Shaping a nanobody against a PilZ domain protein

The target was a PilZ domain-containing protein from the bacterium Thiocystis, possibly just one domain of it. The site lay mainly across its beta strands, where greasy side chains sat among charged ones. Every structure and binding outcome here came from computational prediction, and none was measured.

Target sequence: MDHRLGQRVDITLPVRLRFQDQTNHSGFTVNVGRGGMFVETRAPVPAHGCVEVQIALDLSAGGQDILLSAFVVHRFGSGLGLMFRDLDASNGQMIENLLIQFG

Starting nanobody: EVQLVESGGGVVQPGGSLRLSCAASGSISIALIAAWYRQAPGKQRELVALINDYGASNSADSVKGRFTISRVNAKDTVYLQMNSLRPEDTALYYCYMIFDSTTPWLRYWGQGTLVTVSS

A model of the two together, with the target as the first chain:
């Protein structure tokens, strides 16, 4: 399998999606990779595809949240595919740590 | 002000069952996310199971097929049915809820209920 295609790890973490109209939508991660994630949610595809994403980490990670911006690529089944925007080094490292911990 | 009250913990033999419950009081809405976490002695706290406001759920691989999370929104209560219990399930079990009434997230932890699986 292509390494890029196999870089998604099954991880369940609470998420909140904040749309540009200031609405909030709940969900949880289904899988996470270096460039994006799939989220179980009833949230629609927004008119503009960018959302703020808050991912709640458990206490094993010090209770930290990952706060990032993501582009909503599509709705598929019961959730949304997200592509991360402009990951800074801190968020990139947090994602990498999740992949190591659960991969 | 929301308070979470867990109940249902106790001592049970391997292969036994327990049902944990967690009731939220003081909330003005149902929780968007409700979950059970556990912490065994000397271990980090870990997610056991999670359920959202419309009933979609998932659980840790170590408990899949044995534990089931459910909720009753009218009572703002979440349950964890624990079957086929093993000594490794011995831990303090915490209820966790997220409410979306403000930014940032309003999040609450219960005080925990102890589950001991031993013969």
């Amino acid at each position: 399998m292509d390494h890029r295609l196999g870089q998604r790890v099954d991880i369940t973490l609470p998420v909140r999606l904040r749309f540009q109209d200031q609405t909030n939508h709940s969900g949880f991660t289904v899988n996470v990779g270096r460039g994006g994630m799939f989220v179980e949610t009833r949230a629609p595809v927004p008119a503009h595809g960018c959302v703020e994403v808050q991912i709640a980490l458990d206490l094993s990670a010090g209770g930290q949240d990952i706060l990032l911006s993501a582009f909503v690529v599509h709705r598929f089944g019961s959730g949304l595919g997200l592509m991360f925007r402009d990951l800074d080094a801190s968020n990139g490292q947090m994602i990498e740590n999740l992949l190591i911990q659960f991969g | 002000e929301v308070q979470l009250v867990e109940s249902g913990g106790g001592v049970v033999q391997p292969g036994g069952s327990l049902r944990l419950s967690c009731a939220a009081s003081g909330s003005i809405s149902i929780a968007l996310i409700a979950a059970w976490y556990r912490q065994a002695p000397g271990k980090q706290r870990e997610l056991v199971a999670l359920i959202n406001d419309y009933g979609a759920s998932n659980s840790a691989d170590s408990v899949k097929g044995r534990f089931t999370i459910s909720r009753v929104n009218a009572k703002d209560t979440v349950y964890l049915q624990m079957n086929s219990l093993r000594p490794e399930d011995t831990a303090l079990y915490y209820c966790y809820m997220i409410f979306d009434s403000t930014t940032p997230w309003l999040r609450y932890w219960g005080q925990g209920t102890l589950v001991t699986v031993s013969s």

Numbering runs sequentially along each chain, with no antibody scheme. The starting design, which was the first lead, brought all three CDR loops and some framework to the area around the target's Pro14, Arg16 and Phe28. Changes were always to the nanobody, and the partners named for each changed residue belong to the target.

1. The first mutant, R107M, replaced a CDR3 arginine that formed a salt bridge with Asp65. Predicted affinity fell sharply, and no reliable binding arrangement emerged. Methionine probably offered too little in exchange for the lost charge pair.

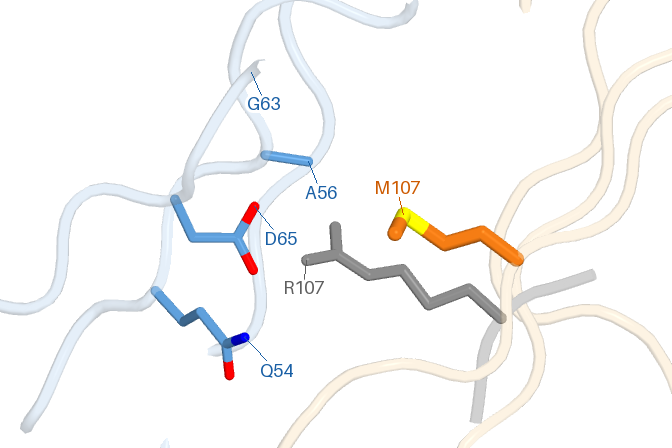
R107M near the target's Gly63 and Asp65, with the old side chain gray, the new one orange and target residues blue. In every panel, a dashed line is a polar contact in that particular model; only those that persist from model to model count as bonds in the text.

2. Y54W changed a CDR2 tyrosine that hydrogen-bonded to Glu40 and lay against Thr41 and Arg42, bonding to their backbone too. This mutant came out far behind in the prediction, with no convincing placement on the target. The larger double ring may not have fitted.

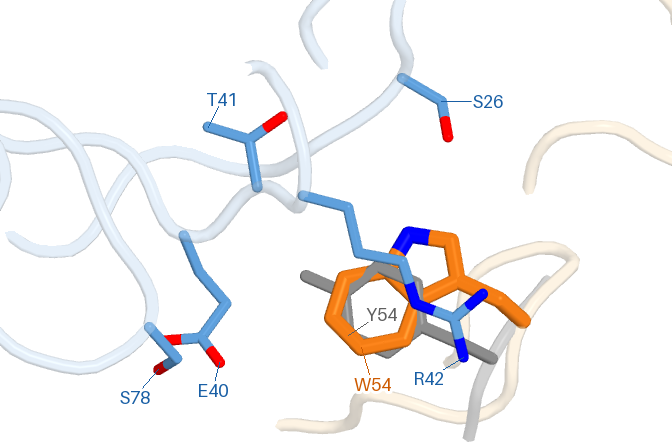
Y54W beside the target's Glu40, Thr41 and Arg42.

3. Next came A56E, at a CDR2 alanine resting against Phe28 and Glu40. Predicted affinity fell steeply, and the complex could not be modelled with confidence. A new carboxylate beside Glu40 would probably have been repelled.

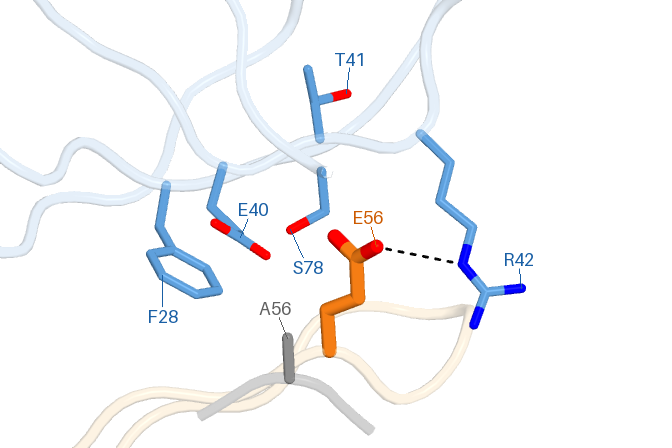
A56E with the target's Phe28 and Glu40.

4. Y96T altered a tyrosine at the base of CDR3 that had no lasting partner. The prediction hardly moved. The threonine and the nanobody's Ile98 both met Leu59, while its Thr102 lost a backbone hydrogen bond to Arg16, perhaps an even trade. The starting design remained the current lead.

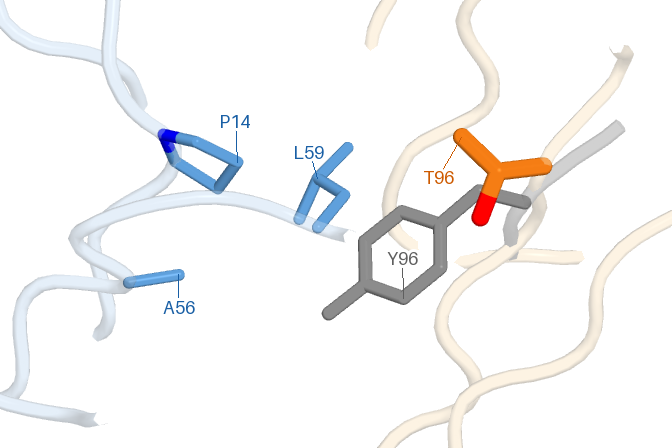
Y96T near the target's Leu59.

5. Y54S removed the ring beside Glu40, Thr41 and Arg42, and T102S changed a CDR3 residue whose backbone bonded to Arg16. The pair came out behind in the prediction. Ser54 kept only a contact with Arg42, and Ser102 had no steady partner. Losing the ring was a plausible cause, though the two changes were not separated.

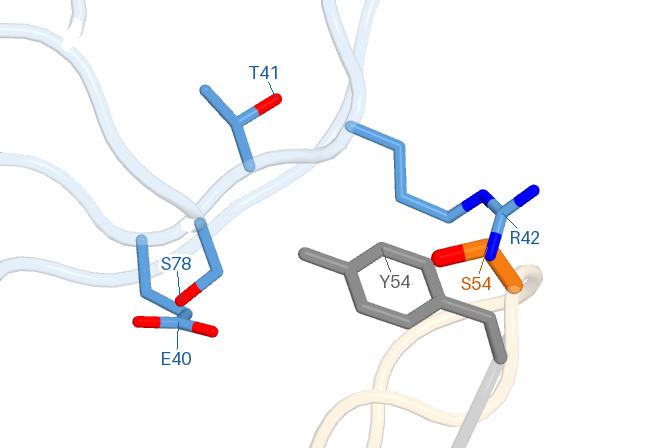
Y54S with the target's Glu40, Thr41 and Arg42.

6. P104E replaced a CDR3 proline that made no regular contact. Predicted affinity rose, and the mutant became the current lead. The glutamate only grazed Arg16, while the nanobody's Tyr96 and Arg107 picked up the target's Asp58. A negative charge near Arg16 may have helped, as might freeing the backbone from proline's ring.

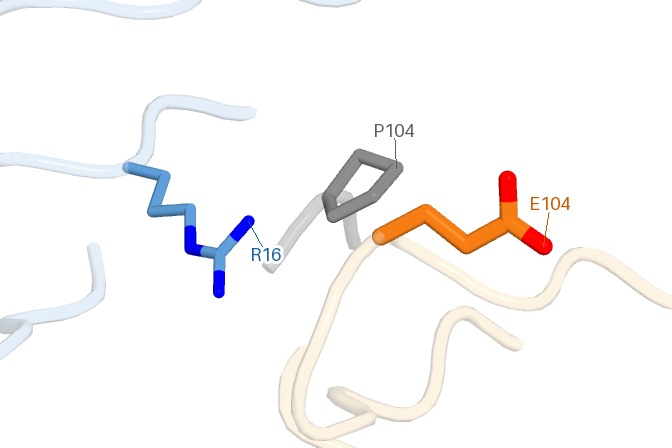
P104E next to the target's Arg16.

7. A56R returned to the nanobody's alanine beside Phe28 and Glu40. It came out ahead in the prediction and was carried forward. The nanobody shifted, laying the arginine against Thr12 and Val30 and bringing its Leu32 and Ile33 onto Phe28. Given the glutamate result, a positive charge probably suited the neighbourhood of Glu40, though the new seating may have mattered too.

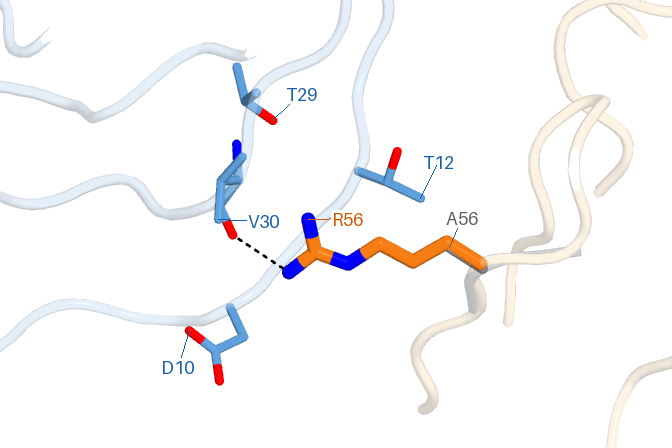
A56R with the target's Thr12 and Val30, the old binder laid onto the new pose.

8. D100G and R107N changed two CDR3 residues, salt-bridged to Arg16 and Asp65 respectively. Predicted affinity fell a long way. Gly100 held nothing, Asn107 just brushed Asp58, and the nanobody moved, drawing CDR1 off Phe28. Giving up both charge pairs at once probably loosened the loop's hold.

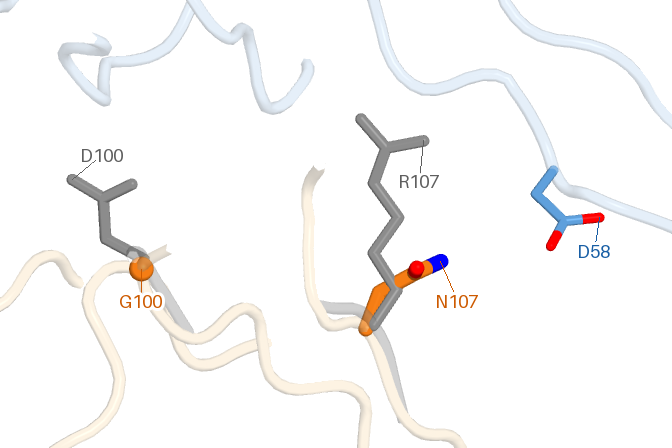
R107N and D100G with the target's Asp58, the old binder laid onto the new pose.

9. L32Y enlarged a CDR1 leucine lying against Pro14 and Phe28. The mutant finished level with the current lead in the prediction and was not kept. The tyrosine retained both partners, reached Arg42 and hydrogen-bonded to the backbone of Gly27. There was evidently room for a ring, but the added contacts brought no clear benefit.

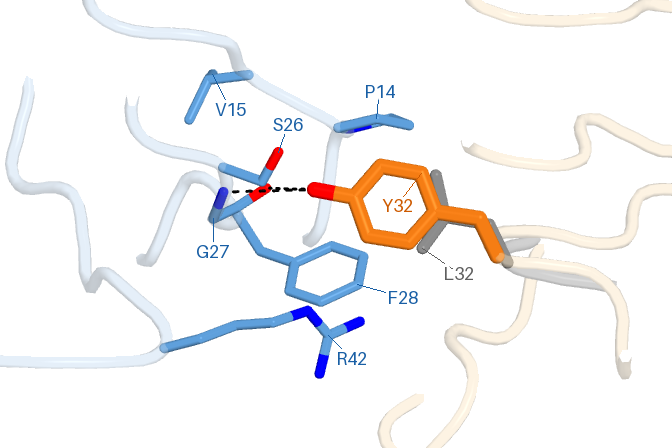
L32Y among the target's Pro14, Gly27, Phe28 and Arg42.

10. Y54F removed the hydroxyl from a tyrosine that now leaned on Phe28 and bonded to Glu40. Predicted affinity held steady, and the tyrosine stayed. Phenylalanine kept the Phe28 contact without the hydrogen bond, suggesting that in this pose the ring mattered more than its hydroxyl.

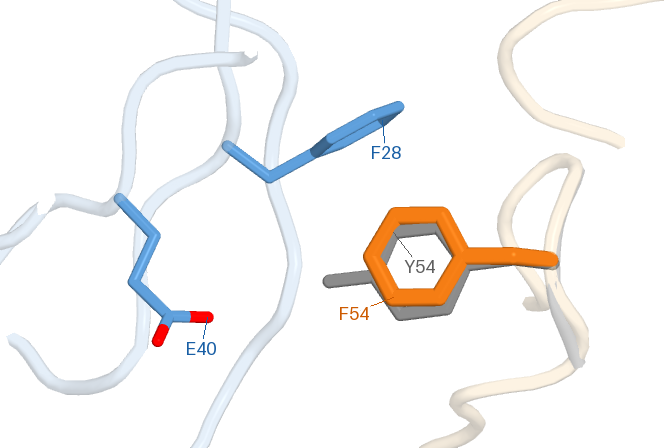
Y54F with the target's Phe28 and Glu40.

11. L32I reshaped the leucine on Pro14 and Phe28, while T102N replaced a threonine by then without a steady partner. Predicted affinity rose, and both changes entered the current lead. Ile32 kept only Pro14, Asn102 skimmed Arg16, and the nanobody's Ser101 lost a backbone bond to that arginine. These contacts did not explain the gain, and neither change could be credited alone.

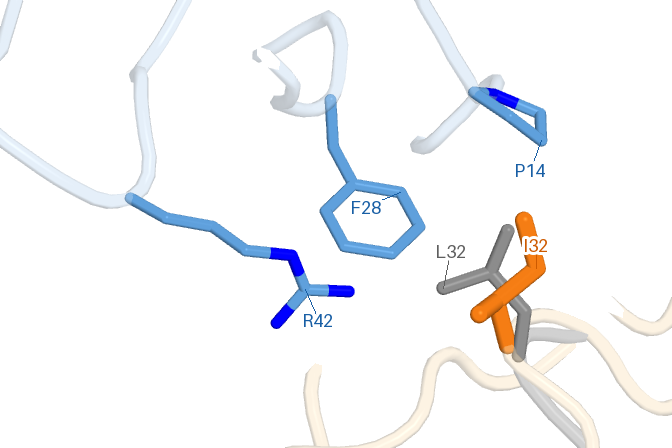
L32I with the target's Pro14, Phe28 and Arg42.

12. T103R lengthened a CDR3 residue in faint contact with Arg16. The prediction was essentially unchanged, so the current lead stood. The arginine only brushed Arg16 and Asn24, probably too peripheral for its charge to count.

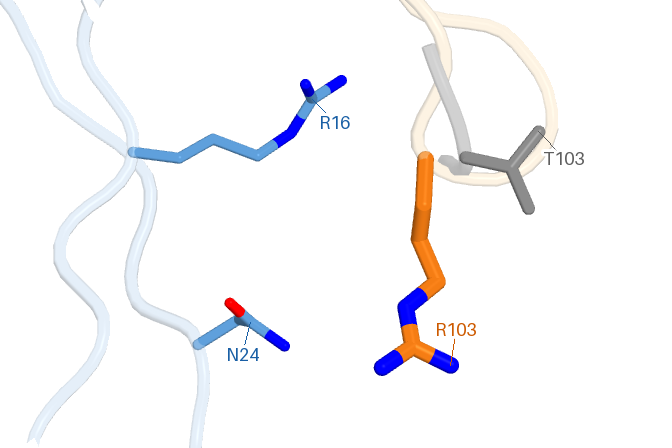
T103R near the target's Arg16 and Asn24.

13. D53W replaced a CDR2 aspartate salt-bridged to Arg42. With it came W105Y, at a CDR3 tryptophan spanning Pro14, Val15, Arg16, Gln54, Ile55, Ala56 and Asp65. This mutant came out behind in the prediction. Trp53 found Phe28, but Tyr105 reached only Pro14, Arg16 and the target's Ala56. The lost charge pair, the smaller ring or both could have been responsible.

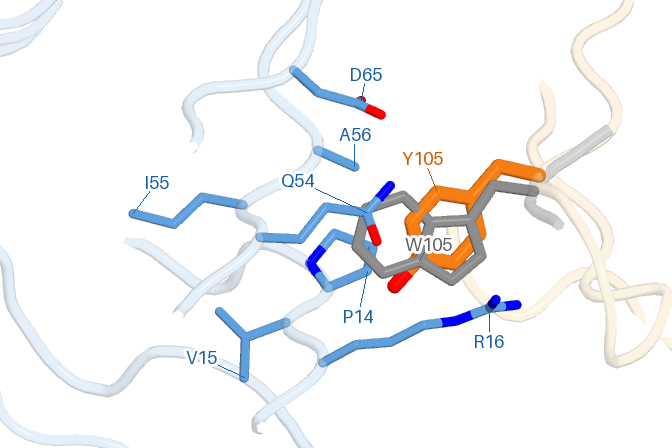
W105Y over the target's Pro14, Val15, Arg16, Gln54, Ile55, Ala56 and Asp65.

14. I33K changed a CDR1 isoleucine seated on Thr12, Pro14 and Phe28, and R107H changed the arginine that held Asp65 and lay along Gly63, bonding to its backbone. Predicted affinity fell heavily. Lys33 kept only Pro14, and His107 just a hydrogen bond to Asp65. A charge on a greasy patch and a shorter side chain at 107 were both plausible costs.

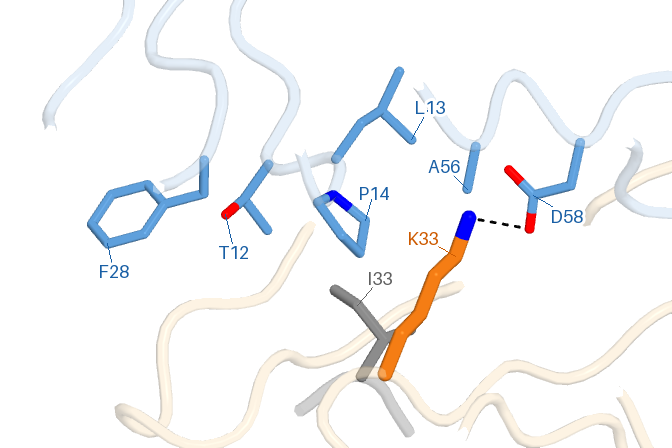
I33K with the target's Thr12, Pro14 and Phe28.

15. D53Y replaced the aspartate paired with Arg42. Alongside it, N58H changed a CDR2 asparagine that bonded to the backbone of Asp10 and Thr12 and touched Ile11 and Phe102. The prediction put this mutant far behind. Tyr53 merely grazed Phe28, and His58 lost the Thr12 bond while keeping its other partners. Both original side chains probably supplied polar geometry that the rings could not match.

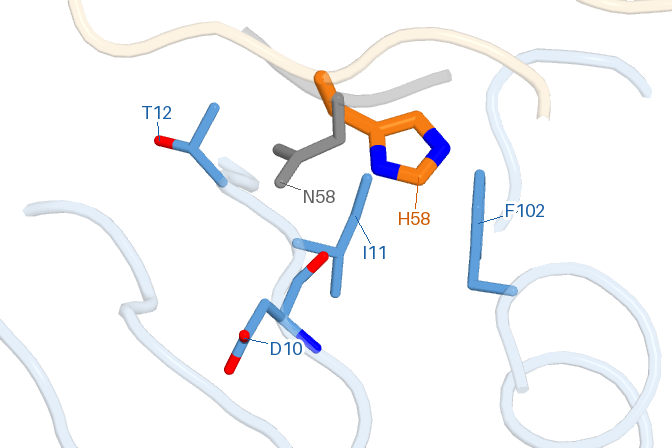
N58H with the target's Asp10, Ile11, Thr12 and Phe102.

16. R107Y again changed the arginine on Gly63 and Asp65. Predicted affinity stayed about the same, and the arginine was retained. The tyrosine lay against Gly62 and Gly63, and the nanobody's Tyr37 gained a bond to the backbone of Ser60. The salt bridge was therefore replaceable in this lead, perhaps because a flat ring could rest on the glycine loop instead.

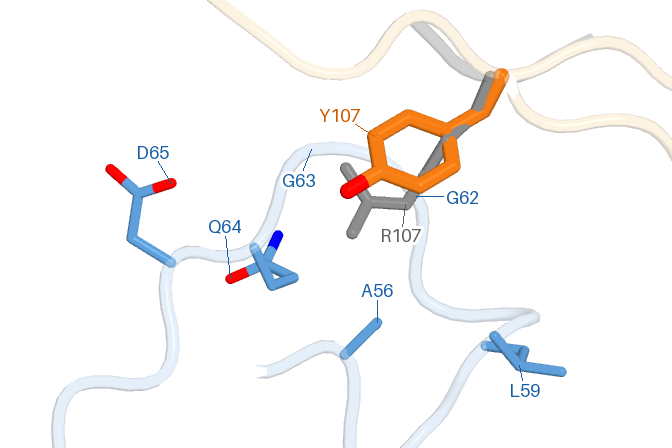
R107Y with the target's Gly62, Gly63 and Asp65.

17. I33Y and D100W replaced the isoleucine on Thr12, Pro14 and Phe28 and the aspartate paired with Arg16. Predicted affinity fell. Tyr33 touched Leu13 and Pro14, Trp100 met Ser26, and the nanobody's Ile32 left Pro14. The missing salt bridge or crowding in CDR1 might have explained it.

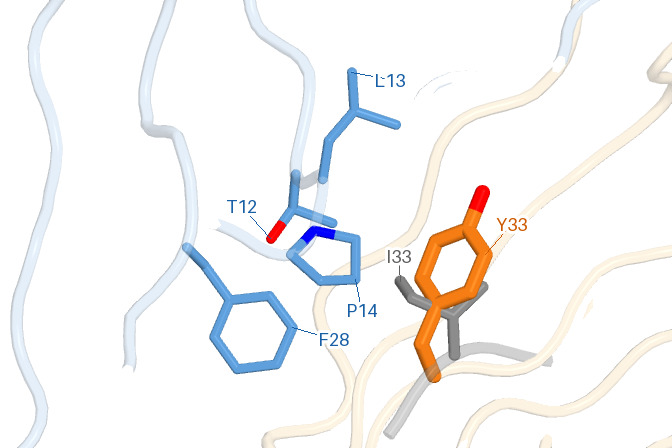
I33Y with the target's Thr12, Leu13, Pro14 and Phe28.

18. L50V shortened a CDR2 leucine on Ile11 and Thr12, and Y96M replaced a tyrosine that grazed Gly63. The result was a tie in the prediction, and neither change was kept. Val50 retained Thr12, while Met96 had no steady partner. Neither position seemed to need its full bulk.

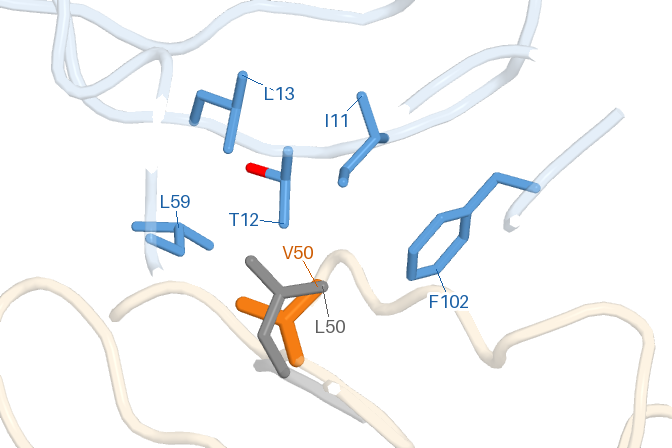
L50V near the target's Ile11 and Thr12.

19. I33H put histidine in place of the isoleucine on Thr12, Pro14 and Phe28. Predicted affinity showed no real change. His33 kept only Pro14, and the nanobody's Tyr54 swapped its hydrogen bond from Glu40 to Arg42. Since Lys33 had also kept only Pro14, that reduced contact alone probably did not explain the fall in mutant 14.

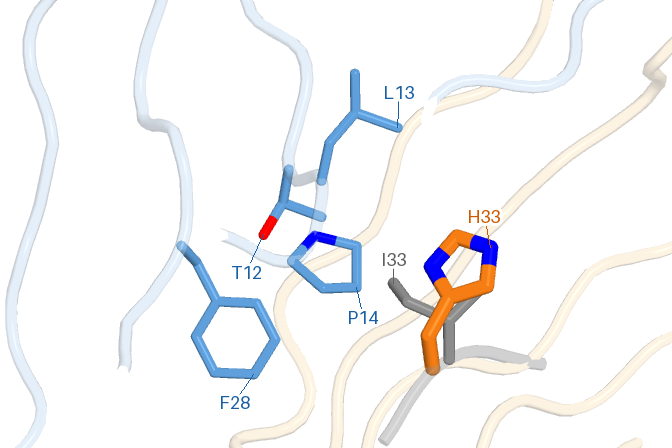
I33H with the target's Thr12, Pro14 and Phe28.

The best design overall was mutant 11, carrying L32I, A56R, T102N and P104E. It came out far ahead of the start in the prediction, with a confidently modelled interface.

Final nanobody: EVQLVESGGGVVQPGGSLRLSCAASGSISIAIIAAWYRQAPGKQRELVALINDYGRSNSADSVKGRFTISRVNAKDTVYLQMNSLRPEDTALYYCYMIFDSNTEWLRYWGQGTLVTVSS

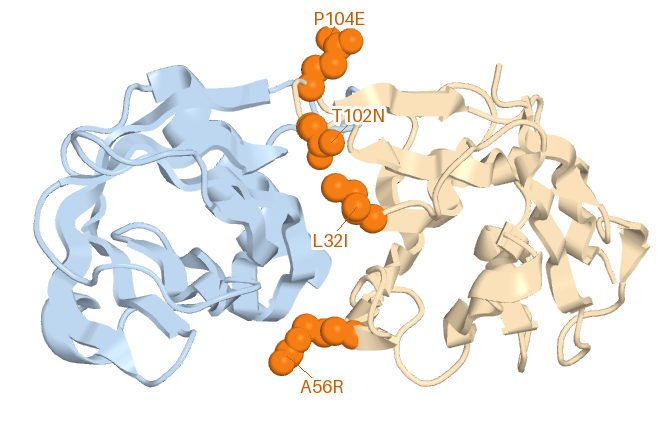
The final complex, with the target pale blue, the binder pale orange and the side chains that differ from the start as orange spheres.

So what did this target want? The predictions favored a nonpolar core over its Pro14 and Phe28, supplied by the nanobody's Ile32, Ile33, a single aromatic ring at 54 and the broad face of Trp105. The nanobody's Asn58 bonded to the backbone of Asp10 and Thr12, while its framework covered Leu59 and Phe102.

Around that core, they favored complementary charge: the nanobody's Arg56, salt-bridged to Glu40 in the final model, Asp53 against Arg42, and Asp100 and Glu104 near Arg16. Position 107 accepted arginine facing Asp65 or tyrosine on the glycine loop. The case for Asp53, Asn58, Asp100 and Trp105 rested on their contacts and on paired changes, so it was less certain.

The predictions argued against an acid at 56, tryptophan at 54, methionine at 107, and pairs of changes that stripped away salt bridges. Positions 50, 96 and 103 were forgiving of the changes tried, and extra contacts alone did not guarantee higher predicted affinity.